The target is a transcriptional repressor from Planctomycetia.

Target sequence: MHSPGLHHGRDAGQMLERHGLRHTRQRQAVLTALLATAEHPTAEELFESVRQREPGISLATVYNTLDAFVRRGLARKLLPGSSAEAPGSPQARYDADTSDHAHLVTQDGRVRDVPEDLSRALREHLPQELIEAIERRMGVRVDDLRVEVRATTLPGGAC

Starting binder sequence: GSLTIIITLDAEGDDLTPTLEFIVHTRGRTAPFREAARLTPSSRRALRFIEILEEIVLPYLEENHPELARRLRRRRRRRRR

The two are predicted to dock like this:
């Protein structure tokens, strides 16, 4: 009874049209694969997944498709240096979930989604005075908030 | 501009003490601005925030660091009287 994912293909086509992108089989396959994973893949990881269903697709097409998705607001590009200082930072990762969910970054560098209820609770209890202080100090308005939780495993790992 | 909050849970001793690092990106900057602050439970709101962080990391600790997970579960029980 694991049928809820069967409708991702139809949702993907509607999303492409709603965001002004030409509806192609390859774009639909890329978006469908991105929507189906809770892992935030690199372009290369996504390519390996998609080519099983679209063997003619190229890696260049996947890169260009993801770029179009980001420009049209269908996906977010998660840059390695913008949210973590993990050693050996990987290539950019992509997330089709446009909601502001939090991420758990573990010591091995993997990124996992924090469940929606915990993400909402975390934001509700965030000290707003800290955000406001940053806005005043930097002279900016914060309009995109990303939260990353890192678990440090051992005392003395830094020594 | 966008704001990234990195919350690091340090497992030194019996406590998971959160440290918040703030990274601000704007289009006119060549490097992100960073600032760090230590969060301690000074209020009911701050304590609740820390408890949520503990719930987020506990499944990971159970898989990878079960001794820390057991110590964390014991500490959470003591908070409840």
């Amino acid at each position: 009874m694991h049928s809820p994912g069967l409708h991702h293909g139809r949702d993907a086509g509607q999303m492409l049209e709603r965001h002004g992108l030409r509806h192609t089989r390859q774009r639909q396959a890329v978006l469908t694969a991105l929507l189906a994973t809770a892992e935030h893949p690199t372009a290369e990881e996504l390519f390996e997944s998609v080519r099983q269903r679209e063997p003619g697709i190229s890696l260049a097409t996947v890169y260009n498709t993801l770029d179009a998705f980001v420009r049209r607001g269908l996906a977010r590009k998660l840059l390695p240096g913008s949210s973590a200082e993990a050693p050996g930072s990987p290539q950019a990762r992509y997330d089709a979930d446009t909601s502001d969910h939090a991420h758990l970054v573990t010591q091995d560098g993997r990124v996992r989604d924090v469940p929606e209820d915990l993400s909402r609770a975390l934001r509700e209890h965030l000290p707003q005075e800290l955000i406001e202080a940053i806005e005043r100090r930097m002279g900016v308005r914060v309009d995109d908030l990303r939260v990353e939780v890192r678990a440090t495993t051992l005392p003395g790992g830094a020594c | 501009g966008s704001l990234t909050i990195i919350i690091t849970l340090d497992a030194e001793g019996d406590d998971l003490t959160p440290t918040l690092e703030f990274i601000v990106h704007t289009r006119g900057r060549t490097a992100p601005f960073r600032e760090a602050a230590r969060l301690t439970p000074s209020s009911r709101r701050a304590l609740r925030f820390i408890e949520i962080l503990e719930e987020i990391v506990l499944p990971y600790l159970e898989e990878n660091h079960p001794e820390l997970a057991r110590r964390l579960r014991r500490r959470r029980r003591r908070r409840r009287r």

Every structure described here, and every gain, loss or tie, is a computational estimate rather than a measurement.

## Round 1: I7M + I52E

In the binder's first strand, I7 makes backbone hydrogen bonds with target E148 and R150 and rests against V149. In its helix, I52 contacts target A121, L122 and H125. The predicted effect of I7M + I52E on binding is detrimental, so the starting design stays.

M7 keeps the backbone bonds but leaves V149, and E52 loses A121. Placing a charge beside the nonpolar L122 may be costly, though either substitution could be responsible.

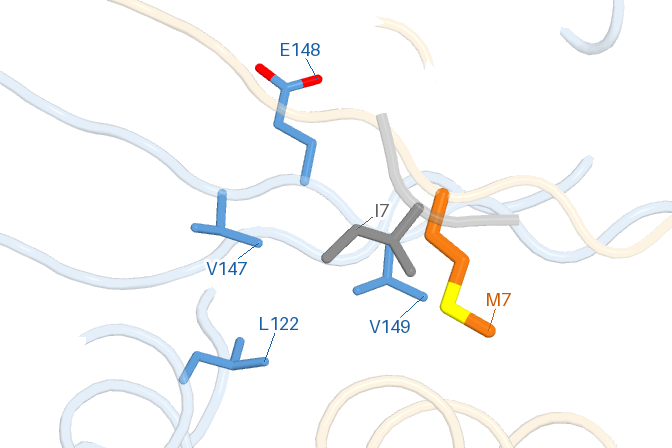
I7M near target L122, V147, E148 and V149, with the old side chain gray, the new one orange and target residues blue. Throughout, dashed lines are the polar contacts of just the one model drawn; the text goes by what most predictions agree on, which may be fewer bonds.

## Round 2: I7P + L53K

Binder I7 pairs with the target strand at E148 and R150, while helix residue L53 lies against target L122 and V149. Modelled binding under I7P + L53K is severely impaired, and the pair is dropped.

The variant cannot be placed reliably on the target, so its contacts are unknown. Proline lacks the amide hydrogen used in strand pairing, and lysine brings charge into a hydrophobic patch; either could disrupt the interface.

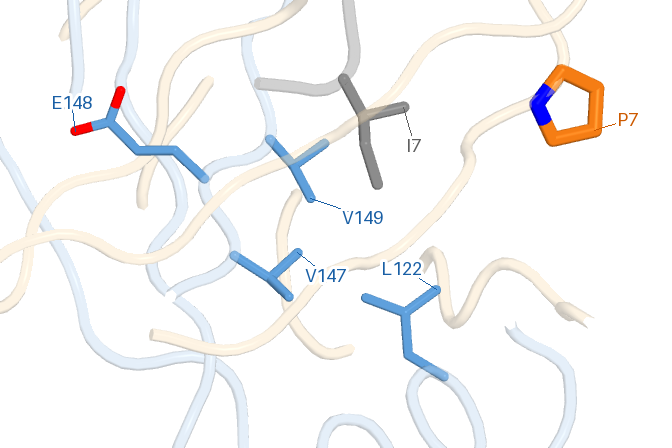
I7P, laid onto the earlier design's pose, near target L122, V147, E148 and V149.

## Round 3: L9I + E63Q

First-strand L9 bonds through its backbone to target R150 and T152, and helix residue E63 only grazes target R112. The bottom line on L9I + E63Q is that predicted binding is essentially unaffected. Neither is kept.

I9 makes the same bonds, and Q63 has no lasting contact. The exchange is probably tolerated because isoleucine suits a strand and the backbone does the work here.

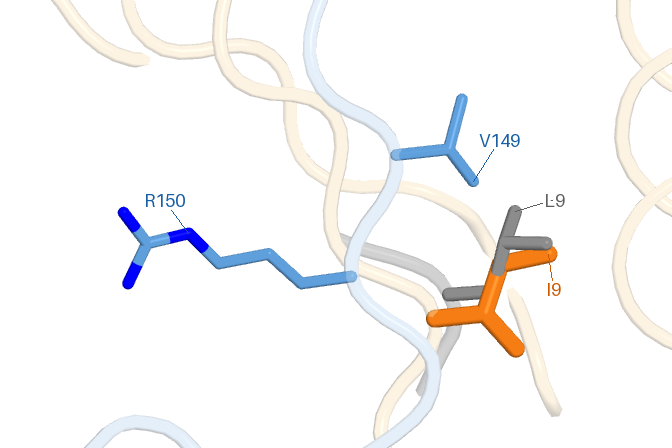
L9I beside target V149 and R150.

## Round 4: E12F + R34H

Binder E12, in the first strand, brushes target P155, while third-strand R34 makes no regular contact. The E12F + R34H variant's predicted affinity stays about level with the best design so far, which is retained.

Neither new side chain settles on the target, suggesting that an aromatic ring adds little without a surface to cover.

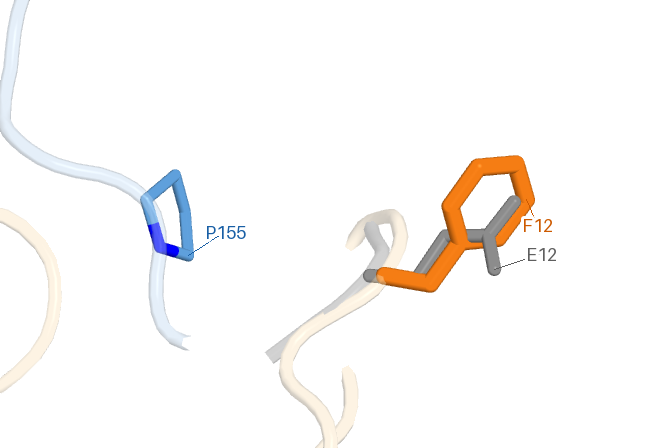
E12F near target P155.

## Round 5: G1Q + V24I

G1 begins the binder's first strand, pairing with the backbone of target R141 and D143. Second-strand V24 just reaches target I134 and V140. The modelled interface with G1Q + V24I is about as good as before, and the pair is not adopted.

Q1 contacts V140 and still bonds to D143, but loses R141. I24 meets target I134 and M138. These added nonpolar contacts bring no evident net benefit.

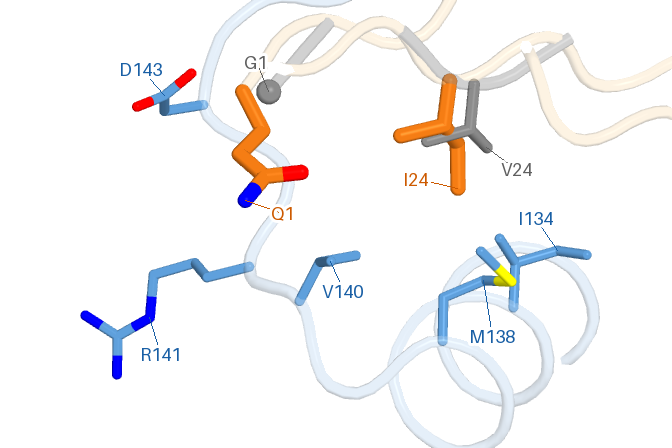
G1Q + V24I with target I134, M138, V140, R141 and D143.

## Round 6: L3W + R48N

First-strand L3 nestles among target I131, V142 and L145 and pairs with the backbone of D144 and R146. Helix residue R48 leans on target H125. The computed effect of L3W + R48N on binding is neutral, so the starting design remains.

W3 retains I131 and V142 but loses L145 and the backbone bonds, while N48 adds a hydrogen bond to H125. The gain may offset the losses.

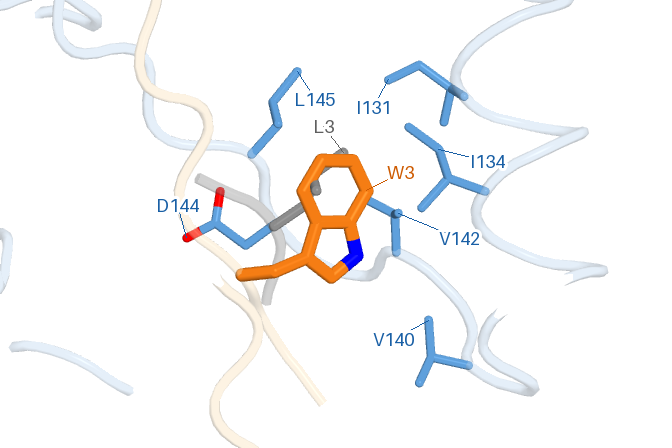
L3W among target I131, V142, D144 and L145.

## Round 7: I7L + F33M

Binder I7 pairs with target E148 and R150 and touches V149, while third-strand F33 covers target R137 and M138. Predicted binding under I7L + F33M is preserved, and neither is carried forward.

L7 keeps only the backbone link to R150, and M33 only the contact with M138. The thinner contacts do not explain the tie, although both positions remain hydrophobic.

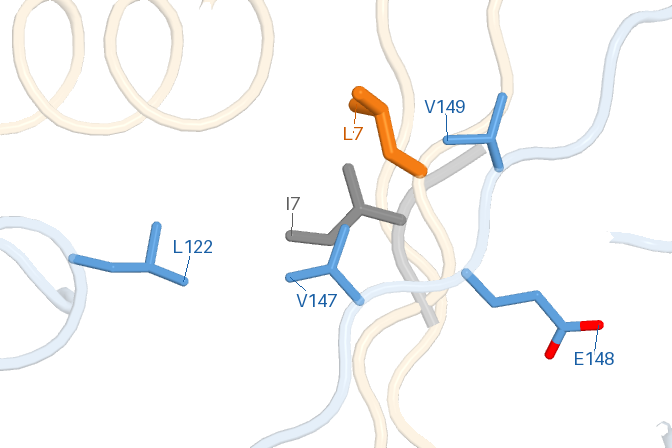
I7L near target L122, V147, E148 and V149.

## Round 8: I5T + F33Y

First-strand I5 touches target L126 and L145 and pairs with R146 and E148. Binder F33 lies over target R137 and M138. For I5T + F33Y, the prediction comes down to little change in binding, and the starting design stands.

T5 holds the backbone bonds but gives up the hydrophobic contacts. Y33 stays on M138 and hydrogen-bonds to R137, which might compensate for the smaller, more polar threonine.

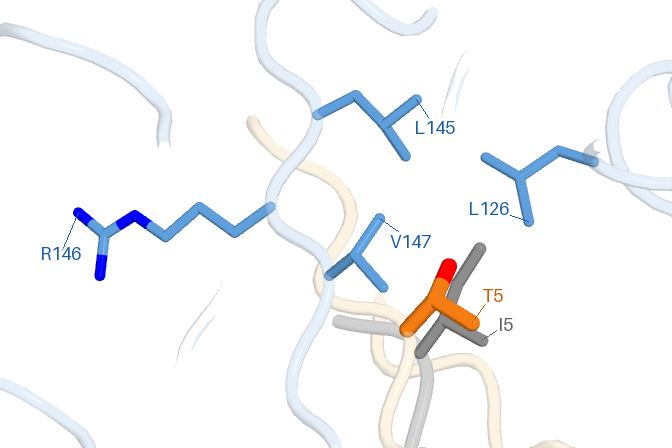
I5T beside target L126, L145, R146 and V147.

## Round 9: G1A + F33Y

Binder G1 offers only its backbone to target R141 and D143, and F33 sets its ring against target R137 and M138. The G1A + F33Y variant's affinity is predicted to rise, making it the best design so far.

A1 adds contact with target V140 and a backbone bond to D144, while Y33 touches only M138. Farther along, binder A11 now pairs with target T152. Alanine may steady the strand's end by being less flexible than glycine, but neither substitution is tested alone.

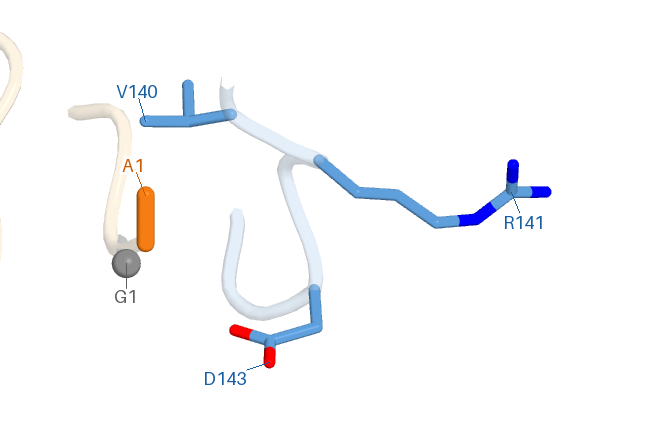
G1A beside target V140, R141 and D143.

## Round 10: S2N + V57F

First-strand S2 hydrogen-bonds to target D144, and helix residue V57 lightly touches target L104, V149 and A151. The modelled interface with S2N + V57F is worse than that of the best design so far, so both are discarded.

N2 stays near D144 but loses the hydrogen bond. F57 now presses against the residues that valine only skimmed. The lost bond or crowding by the ring could outweigh the extra contact.

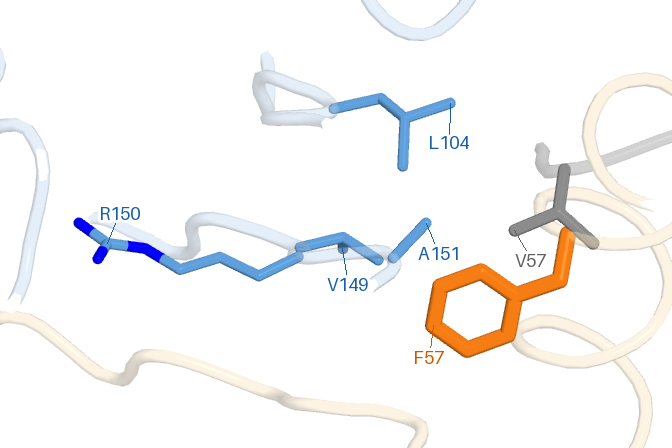
V57F against target L104, V149, R150 and A151.

## Round 11: D10T + Y60W

First-strand D10 scarcely reaches target T152, and helix residue Y60 rests on target T106. The predicted effect of D10T + Y60W on binding is favorable, and both are carried forward.

T10 contacts target T152 and L154, W60 spans T106, A151 and T152, and binder T8 now meets target R150. Threonine's branched side chain favors strands, and tryptophan covers more surface than tyrosine. Either or both may secure this end of the interface.

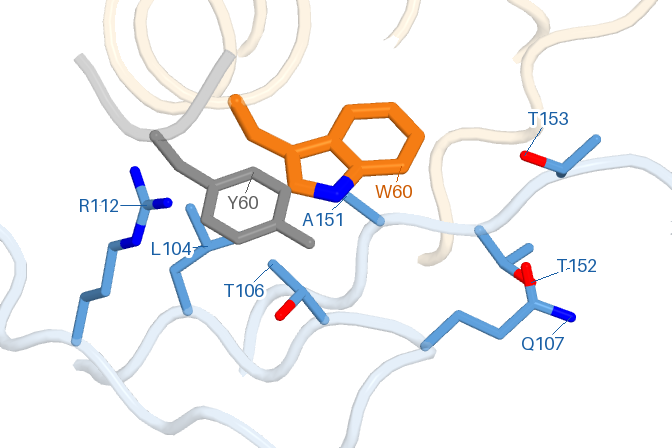
Y60W near target L104, T106, A151 and T152.

## Round 12: T8I + R38I

First-strand T8 lies against target R150, whereas third-strand R38 has no stable target partner. Computed binding under T8I + R38I is impaired, and the pair is set aside.

I8 hardly touches R150, and I38 remains out of contact. Binder I7 and L9 gain contact with target V149 as I56 loses it. A small polar residue may suit the arginine's surroundings better, though an effect of R38I on the binder's fold cannot be excluded.

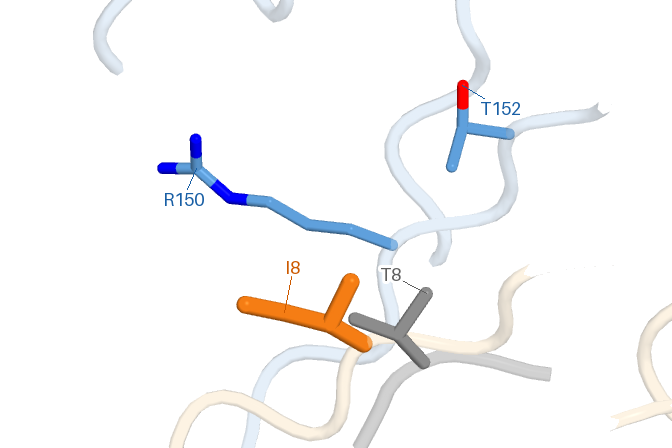
T8I beside target R150 and T152.

## Round 13: A1W + E35G

Binder A1 touches target V140 and bonds to R141 and D143. Third-strand E35 forms a salt bridge with target R137. The bottom line on A1W + E35G is poorer predicted binding, so neither is kept.

W1 still meets V140 but trades the backbone bond to R141 for one to target D144. G35 loses the salt bridge. That loss is a plausible cause, as are glycine's flexibility within a strand and tryptophan's bulk.

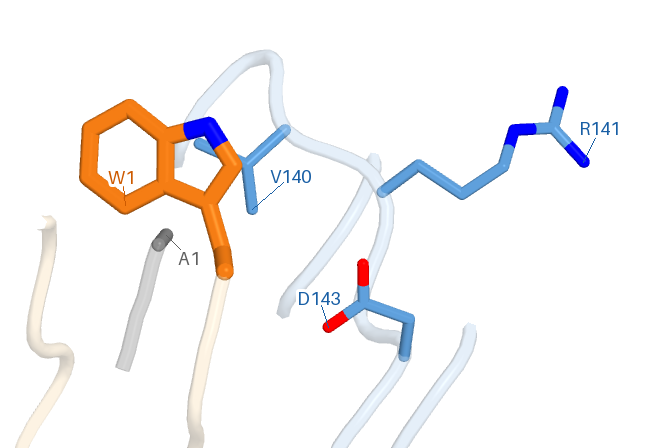
A1W beside target V140, R141 and D143.

## Round 14: L53M + E63H

In the binder's helix, L53 contacts target L122 and V149, and E63 by now forms a salt bridge with target R112. The L53M + E63H variant's affinity is expected to sink below that of the best design so far, and it is dropped.

M53 keeps both partners, but H63 makes no steady contact, and binder H65 loses a hydrogen bond to target T153. Removing the charge may matter more than in round 3, when E63 had no bridge to lose. Methionine could also fit less snugly.

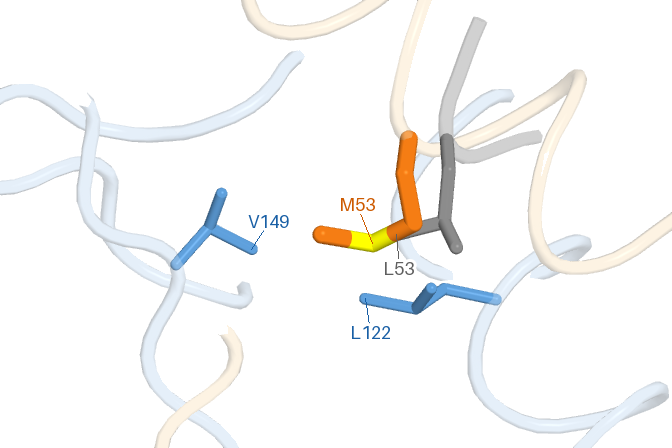
L53M against target L122 and V149.

## Round 15: E12L + E35S

Binder E12 now rests on target L154, while E35 pairs its charge with target R137. The computed interface with E12L + E35S is worse than that of the best design so far, so both glutamates stay.

L12 only skims target L154 and P155, and S35 grazes I134 with no salt bridge. Both variants lacking E35 fare worse, which points toward the bridge, although each carries a second substitution.

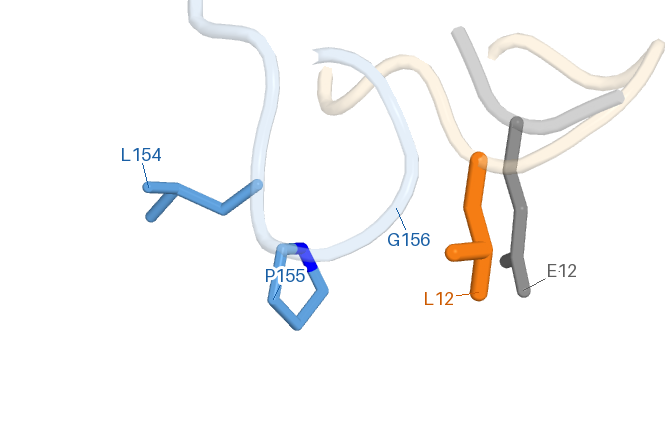
E12L near target L154, P155 and G156.

## Round 16: R48E + F49L

These helix neighbors both touch target H125, and F49 also reaches L122 and L126. The effect of R48E + F49L on binding is predicted to be favorable, and both join the best design so far.

E48 hydrogen-bonds to H125, while L49 contacts H125 alone. Elsewhere, binder Y33 gains a hydrogen bond to target R137, and E35 meets target I134. Glutamate may complement histidine better than arginine does. However, N48 also bonds to H125 in the tie of round 6, so that bond need not be the whole explanation.

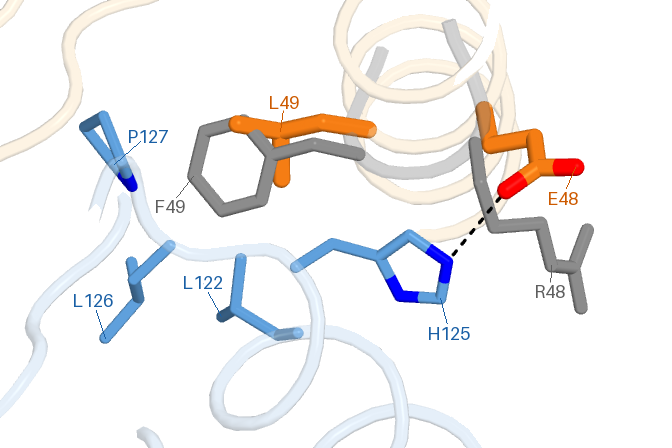
R48E + F49L with target L122, H125, L126 and P127.

## Round 17: E12R + L49V

Binder E12 sits against target L154, and L49 against target H125. Predicted binding under E12R + L49V is greatly impaired, and the pair is rejected.

Both new residues keep those partners, but binder I5, Y33 and E35 lose their respective links to target I131, R137 and I134. Valine is shorter and less suited to a helix than leucine, and arginine reverses the charge at position 12. Either might shift the binder, though the contacts do not explain so large a drop.

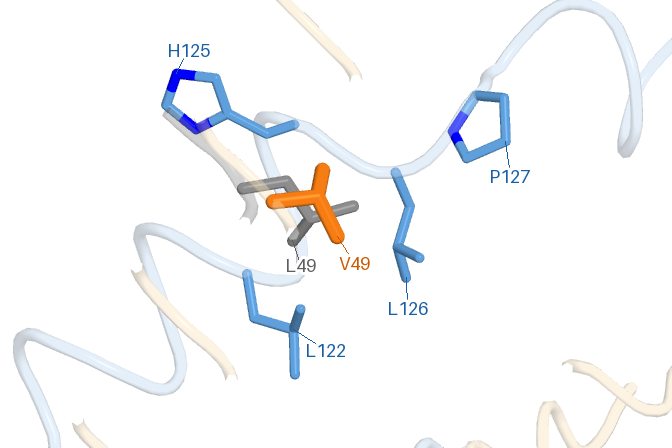
L49V near target L122, H125, L126 and P127.

## Round 18: I6V + L20M

First-strand I6 lies along target R150, and second-strand L20 just brushes target P127. The upshot of I6V + L20M is much the same predicted binding, so neither is adopted.

V6 keeps R150 and M20 settles against P127, while binder Y33 loses its hydrogen bond to target R137. Valine probably preserves the branched shape that suits this strand.

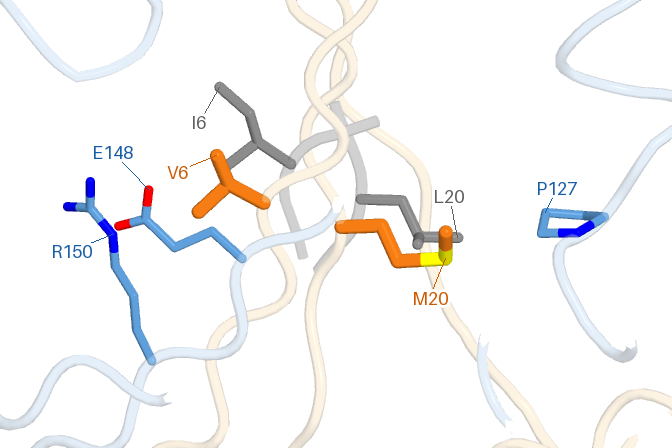
I6V + L20M with target P127, E148 and R150.

## The resulting design

The best design overall comes from round 16. It carries G1A + D10T + F33Y + R48E + F49L + Y60W and is predicted to bind far better than the starting design.

Final binder sequence: ASLTIIITLTAEGDDLTPTLEFIVHTRGRTAPYREAARLTPSSRRALELIEILEEIVLPWLEENHPELARRLRRRRRRRRR

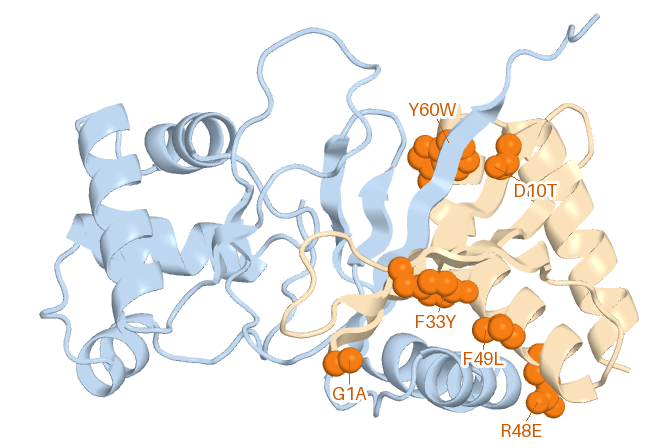
The final complex, with the target pale blue, the binder pale orange and side chains that differ from the start as orange spheres.

## What this target wants from a binder

The predictions favor a binder strand that pairs with the target from R141 to L154, using the backbone of binder positions 1, 3, 5, 7, 9 and 11. The preferred strand has a small alanine at 1, hydrophobic residues at 3, 5 and 7, and threonines at 8 and 10. Several of these positions tolerate other side chains.

On the binder's helix, the models favor aliphatic residues at 52, 53 and 56 over the target patch around L118, L122 and V149. They also favor a broad tryptophan at 60 against target T106, A151 and T152, and glutamate at 48 together with leucine at 49 beside target H125. From the other strands, binder F22, V24 and Y33 cover target L130, I134 and M138. Acidic residues at 35 and 63 appear worth keeping within reach of target R137 and R112.

The predictions discourage proline in the pairing strand, charge at 52 or 53, loss of those salt bridges, and especially among the surface changes, E12R + L49V. Extra hydrophobic bulk is no dependable gain either. Because every substitution is tested with a partner, these preferences for individual positions remain inferences.